Client: The target is the ribonuclease P protein component from an unclassified Bacillota: MKKYETIKEHKKFDYIIHKCPYKKSNSFIIYNKESDFNYPRFGIAVSKKLGNAVTRNRAKRVVRELIHNNKKLFKNNKDYIIIIKKGLLDLSYKELTDELIKTLR

The starting nanobody, numbered sequentially along its chain: EVQLVESGGGLVQPGGSLRLSCAASGRTDDINIVGWFRQAPGKGRELVASIHLLLGRTYYPDSVEGRFTISRDNAKRMVYLQMNSLRAEDTAVYYCAALKLGEGGGKYDYWGQGTQVTVSS

A model of the two together, with the target as the first chain:
């Protein structure tokens, strides 16, 4: 995931998670919003209830890898925010990939 | 079912402060966002603050930013609205509302009965 693909604006992040449509699964809540960028952008957050800092950072790394390896599932001109839920810890990478595909459908 | 009960409203002078409380009970596990709305006579309901319960992040419209603060106490199942520097135009019935974790998009599922806030000399 490239630097320019990251949503850096705190106010935009907060607007999206409070106002925009989302889909959910046991592992993810995925918000999306139209954007003017001709590539998808991403914000990744994790609930403090997921675990300690080491566990939370590992979860973020897993999701960054999921995004990188599955970029074609994400549309241009969209901002995505992915909130990581506890269910991620129970799944293999393959299972997470399948769950991501289902959630984005 | 989720039940929401507001308290803390009352009469206050301009420039004063009030703290509203929202007590949540029932099946609260699926609540994603709690918000405070207000409704002045003859007007529609207006969101003045919301908090995302999973992340603890907040949202305010420009009309109240810097004056109102939403906070929570998850152990007590309470959400608070601190209102400072109150003005006559803040006079309204204030409602606590909750958005269930599901299909998002701004339509709140549960509402309290409201508490009156009156700002008058």
């Amino acid at each position: 995931m490239k630097k320019y693909e990251t949503i850096k604006e705190h106010k935009k992040f907060d607007y999206i998670i409070h106002k925009c449509p989302y889909k959910k699964s046991n592992s993810f809540i995925i918000y999306n919003k139209e954007s003017d960028f001709n590539y998808p952008r991403f914000g990744i957050a994790v609930s403090k209830k997921l675990g300690n800092a080491v566990t939370r950072n590992r979860a973020k790394r897993v999701v960054r890898e999921l995004i990188h390896n599955n970029k074609k599932l994400f549309k241009n001109n969209k901002d995505y925010i992915i909130i990581i839920k506890k269910g991620l810890l129970d799944l293999s990478y393959k299972e997470l990939t399948d769950e991501l595909i289902k959630t984005l459908r | 079912e989720v039940q929401l009960v507001e308290s803390g409203g009352g009469l206050v002078q301009p420039g004063g402060s009030l703290r509203l409380s929202c007590a949540a009970s029932g099946r609260t596990d699926d609540i994603n966002i709690v918000g405070w709305f207000r409704q002045a006579p003859g007007k529609g309901r207006e969101l003045v603050a919301s908090i995302h319960l999973l992340l603890g992040r907040t949202y305010y419209p420009d009309s109240v930013e810097g004056r109102f603060t939403i906070s929570r106490d998850n152990a007590k199942r309470m959400v608070y609205l601190q209102m400072n520097s109150l003005r006559a135009e803040d006079t309204a019935v204030y409602y606590c509302a909750a958005l269930k974790l599901g299909e998002g998009g701004g339509k709140y599922d549960y509402w309290g009965q409201g508490t009156q806030v009156t700002v008058s000399s």

Consultant: All structures and effects on binding discussed here are computed predictions, not measurements.

Client: Real talk, is T58G with L101V bad news for binding?

Consultant: No, the predicted news is neutral, and the start remains the running best. Position 58 in the binder's CDR2 only grazes the target, as threonine or glycine. Leu101 in CDR3 rests against the target's Tyr22, Lys24 and Ile29, while the shorter valine just brushes Tyr22. The binder's Tyr59 picks up the target's Lys19, which may offset that loss.

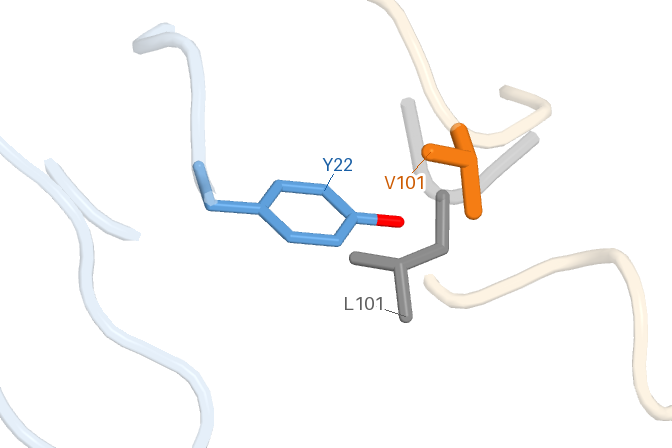
L101V beside the target's Tyr22, with the old side chain gray, the new one orange and target residues blue. Dashes in these pictures mark polar contacts in a single prediction; some don't hold up in repeat predictions, and the text doesn't count them.

Client: If the I33L variant were made, would it lose grip on the target?

Consultant: No, its grip is predicted to tighten, and it becomes the running best. Both side chains at this CDR1 position lean on the target's helical His18. Elsewhere, the binder's Tyr59 gains contact with Lys19, and its Leu99 with Tyr22. Leucine branches farther from the backbone, which may let the neighboring loops settle better.

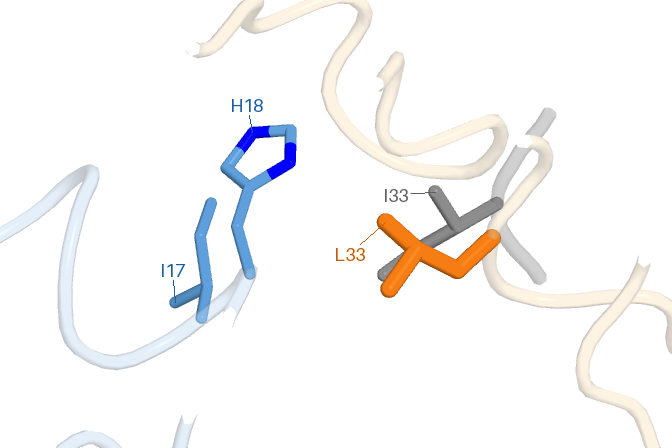
I33L with the target's Ile17 and His18.

Client: How would binding shift if the binder took on L54N?

Consultant: It would likely weaken sharply, so the edit is dropped. Leu54 in CDR2 only skims the target's Ile29, Ser47 and Ile83, yet with asparagine no reliable complex is predicted. A polar amide may be costly to shield from water beside those isoleucines, though such light contacts hardly explain so large a fall.

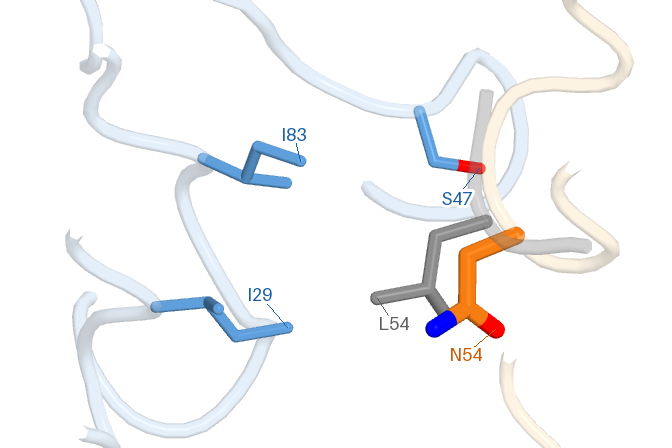
L54N with the target's Ile29, Ser47 and Ile83.

Client: Is R57Y bad news for binding?

Consultant: Yes, predicted binding suffers badly, and the running best stands. Arg57 in CDR2 lies along the target's helix, touching Phe13 and Ile17, forming a salt bridge with Asp14 and making a backbone hydrogen bond with His18. The tyrosine variant has no dependable placement, plausibly because a rigid, neutral ring cannot replace a flexible chain ending in a positive charge.

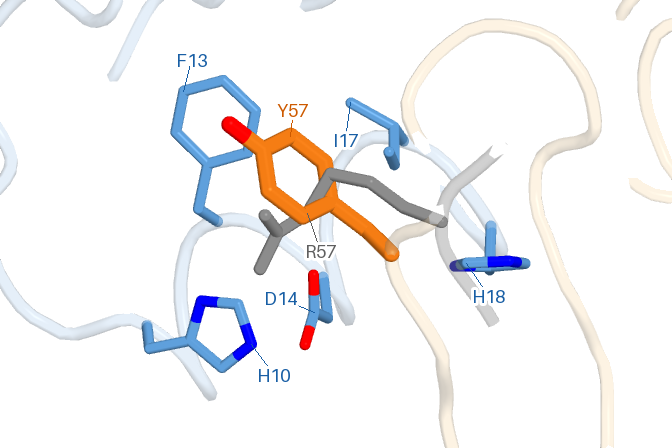
R57Y with the target's His10, Phe13, Asp14, Ile17 and His18.

Client: Would a variant with L99F and G105L lose its grip?

Consultant: Yes, the modelled grip loosens greatly, so neither edit stays. In CDR3, Leu99 sits against the target's Tyr22, and Gly105 passes lightly over Lys19, Cys20 and Pro21. After the edits, the binder's position is uncertain. Both add bulk and could crowd the loop, but their effects cannot be separated.

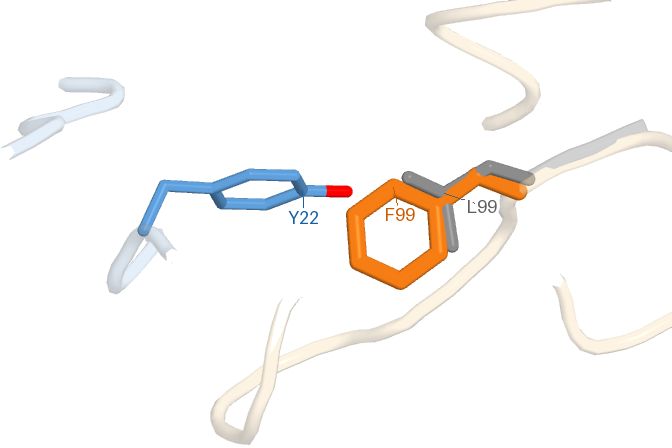
L99F beside the target's Tyr22.

Client: How would binding respond to H52I?

Consultant: It would likely become far weaker, and His52 is kept. This CDR2 residue presses against the target's Ile17 and hydrogen-bonds to Tyr31. Isoleucine offers a hydrophobic surface but no side-chain hydrogen bond, and no convincing complex emerges. The site seems to need histidine's flat shape, its polar nitrogen, or both.

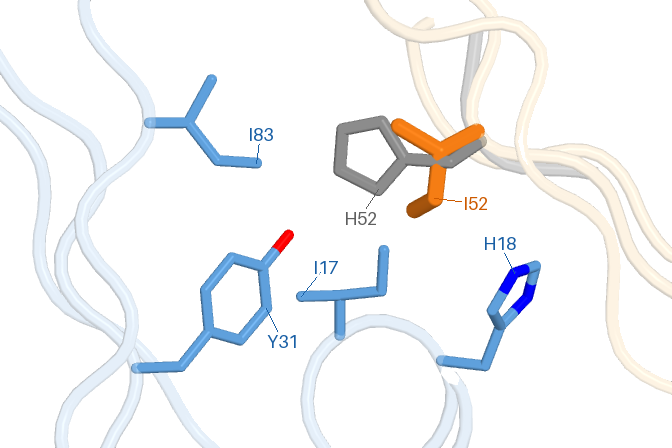
H52I with the target's Ile17, His18, Tyr31 and Ile83.

Client: Frankly, does R57F hurt binding?

Consultant: Yes, the predicted damage is large, so the arginine stays. Phenylalanine could in principle suit the target's Phe13 and Ile17, but it cannot pair with Asp14, and the variant finds no trustworthy fit. Tyrosine fares similarly, suggesting that an aromatic surface is no substitute for arginine's charge and reach.

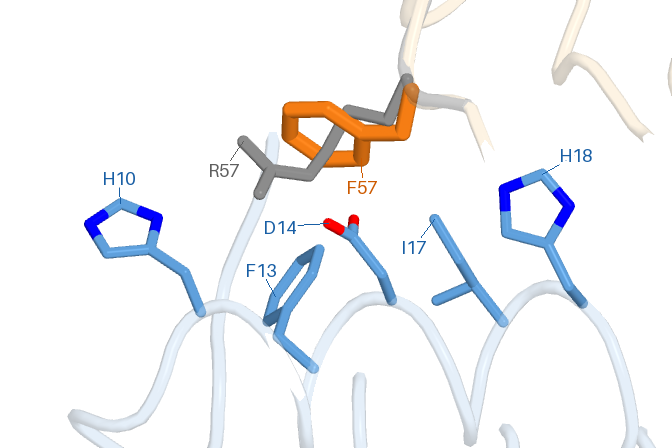
R57F laid onto the earlier design's pose, with the target's His10, Phe13, Asp14, Ile17 and His18.

Client: If the G104R variant were made, would its hold slip?

Consultant: No, its predicted hold tightens greatly, making it the running best, with I33L retained. Gly104 in CDR3 merely brushes the target's Pro21 and Tyr22, whereas arginine lies against Lys23. Both are positive, so any benefit there probably comes from their long carbon chains touching. The binder's Glu103 also gains a backbone-to-backbone hydrogen bond with Lys24, and its Asp62 and Glu65 form salt bridges with Lys11. The whole binder appears to seat better.

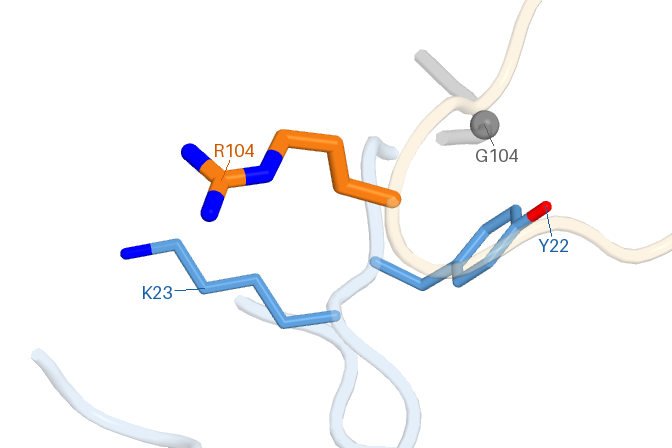
G104R with the target's Tyr22 and Lys23.

Client: How would binding shift with L55S and L99V?

Consultant: It would likely drop steeply, and both edits are discarded. Leu55 in CDR2 nestles among the target's Phe13, Ala45 and Ile83, while Leu99 meets Tyr22. The variant cannot be placed with confidence. Small, polar serine would leave that hydrophobic patch unfilled, but valine's shorter reach could also contribute.

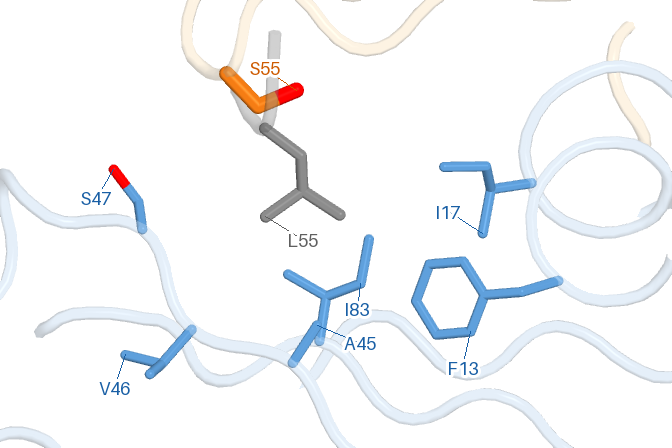
L55S laid onto the earlier design's pose, with the target's Phe13, Ile17, Ala45, Val46, Ser47 and Ile83.

Client: Is Y108S bad news for binding?

Consultant: Yes, predicted binding suffers heavily, so Tyr108 remains. This CDR3 residue only grazes the target's His18, and serine makes no lasting contact. The binder's His52 gains Ile83, but its Asn32 loses a hydrogen bond to Tyr31, Leu54 leaves Ser47, and Asp62 parts from Lys11. Such scattered losses suggest that the ring supports the binder's own shape.

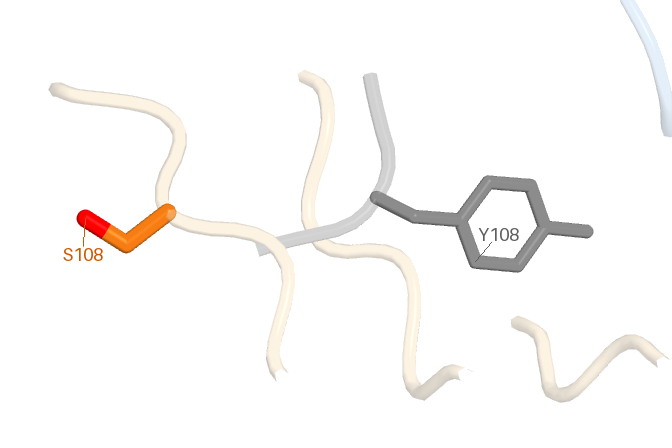
Y108S, with no target residue close enough to be drawn.

Client: Would the G105R variant lose grip?

Consultant: Yes, its grip is expected to loosen, and the edit is set aside. In the running best, Gly105 makes a backbone-to-backbone hydrogen bond with Tyr22 on a target strand. Arginine keeps no steady contact, and the binder's Glu103 and Arg104 lose their links to Lys24 and Lys23. Glycine may permit a backbone shape that holds this stretch against the strand.

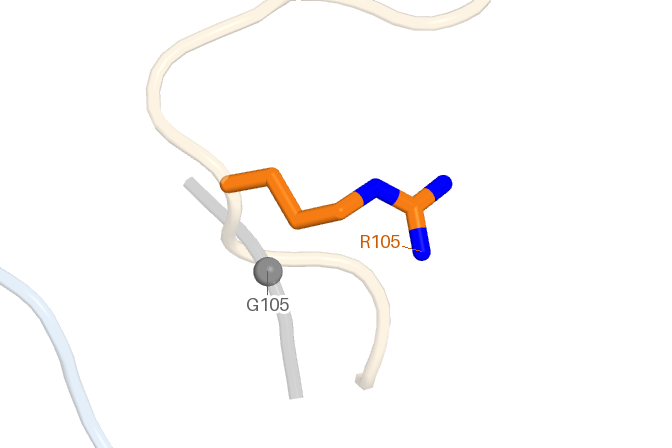
G105R, with no target residue near enough to show.

Client: What would R57K together with R104W do to binding?

Consultant: It would likely weaken drastically, leaving the running best unchanged. Arg57 by now also hydrogen-bonds to the target's His10, and Arg104 rests on Lys23. With both replaced, the predicted complex is unreliable. Lysine keeps the charge but lacks arginine's broad hydrogen-bonding tip, while tryptophan is bulky and rigid. Either could be responsible.

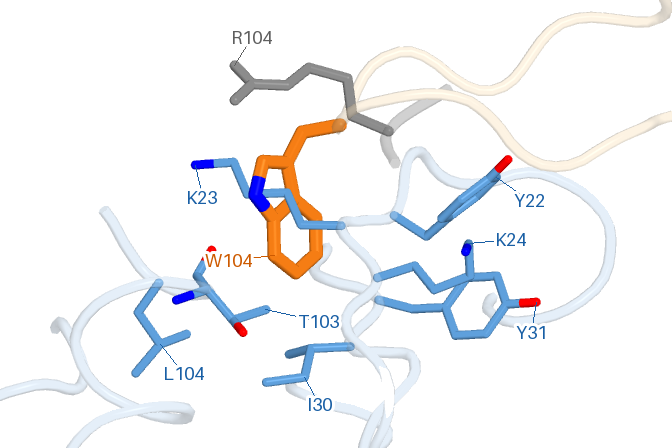
R104W laid onto the earlier design's pose, with target residues including Tyr22, Lys23, Lys24 and Tyr31.

Client: Real talk, does Y59M harm binding?

Consultant: No, it is predicted to be about neutral, and is not adopted. Methionine keeps this CDR2 tyrosine's contacts with the target's Tyr15, His18 and Lys19, and adds Asp14. The binder's Asn32 switches from Tyr31 to Tyr22 and its Asp30 gains a backbone hydrogen bond with Lys24, while Arg57 loses His10 and Asp62 loses Lys11. These trades seem to cancel, so the ring looks dispensable.

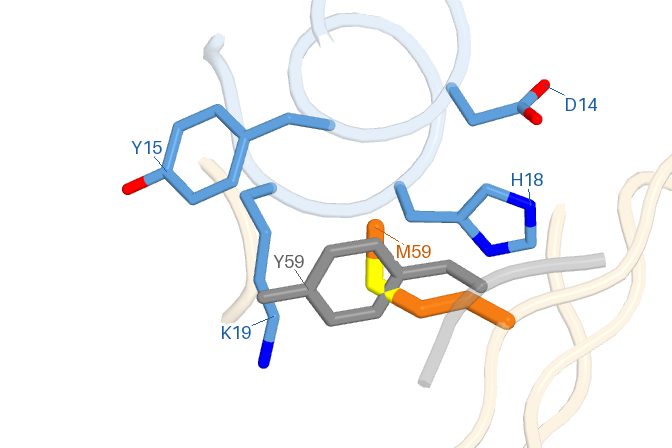
Y59M with the target's Asp14, Tyr15, His18 and Lys19.

Client: If the G105Y variant were made, would its grip slacken?

Consultant: Yes, the computed grip loosens, so glycine stays. Tyrosine hydrogen-bonds to the target's Tyr15 and covers Lys19, Cys20 and Pro21, but the backbone bond to Tyr22 disappears. The binder's Asn32 and Asp30 shift as they do with Y59M, Arg57 lies less closely on Asp14, and Asp62 loses Lys11. Arginine at 105 loses the same backbone bond, suggesting that it matters more than added side-chain contact.

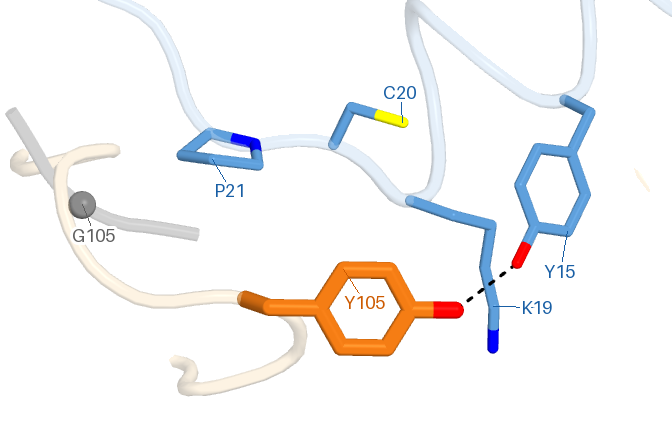
G105Y with the target's Tyr15, Lys19, Cys20 and Pro21.

Client: How would binding shift if the binder took on T58V?

Consultant: It would probably not shift, and the running best stands. Valine, like threonine, only skirts the target's Asp14 and His18. The binder's Arg104 gains a hydrogen bond to the backbone of the target's Arg105, without evident benefit. The threonine hydroxyl seems to matter little.

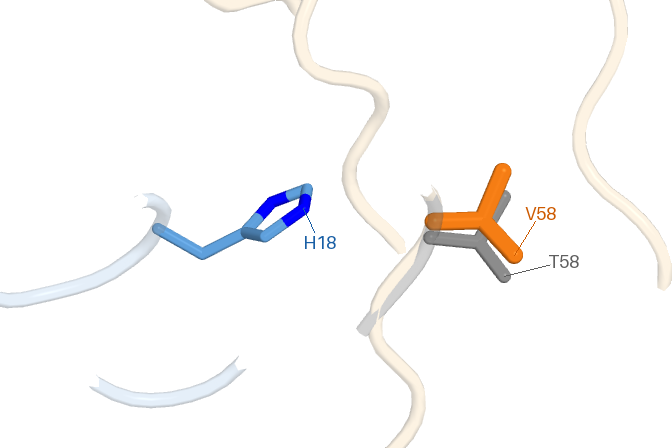
T58V near the target's His18.

Client: Is L99E with G102K bad news for binding?

Consultant: No, good news: predicted binding rises, and this variant becomes the running best. In CDR3, Glu99 keeps leucine's contact with the target's Tyr22 and adds a hydrogen bond to it. Lys102 preserves glycine's backbone hydrogen bond with that residue. The new polar link is a plausible cause, but neither edit appears alone, so neither can take the credit.

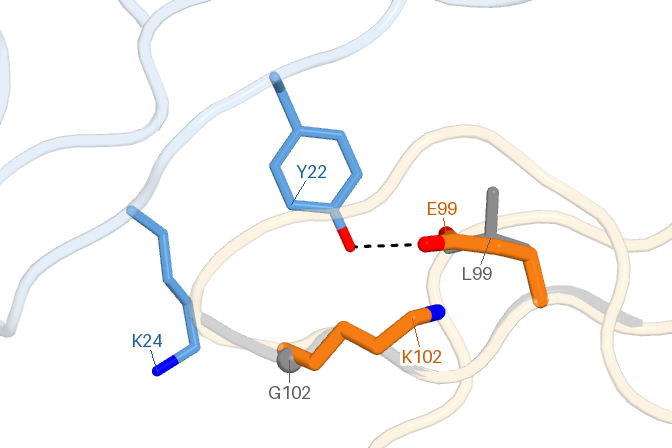
L99E and G102K with the target's Tyr22 and Lys24.

Client: Which design is best overall?

Consultant: That one, carrying I33L, L99E, G102K and G104R. It is predicted to bind far better than the start, with a confidently modelled interface.

Its sequence: EVQLVESGGGLVQPGGSLRLSCAASGRTDDINLVGWFRQAPGKGRELVASIHLLLGRTYYPDSVEGRFTISRDNAKRMVYLQMNSLRAEDTAVYYCAAEKLKERGGKYDYWGQGTQVTVSS

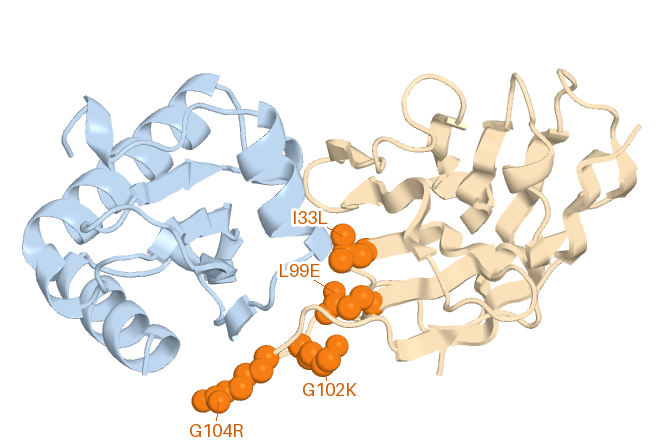
The whole final complex, with the target pale blue, the binder pale orange and side chains that differ from the start as orange spheres.

Client: What does this target want from a binder?

Consultant: The predictions favor holding its helix and nearby strands together. On the helix side, they favor arginine at binder position 57 for the target's Asp14, histidine at 52 for Ile17 and Tyr31, and leucine at 33 for His18. Leucines at 54 and 55 suit the patch around Ser47, Phe13 and Ile83, though the evidence for 55 comes from paired edits. Position 59 accepts tyrosine or methionine, and 58 is tolerant.

Along the target's strand from Tyr22 to Lys24, they favor CDR3 backbone hydrogen bonds, arginine at 104, glycine at 105, and Glu99 with Lys102 as a pair. They argue against aromatics at 57, isoleucine at 52, asparagine at 54, large side chains at 105, and shrinking Tyr108 to serine, however little that residue touches the target.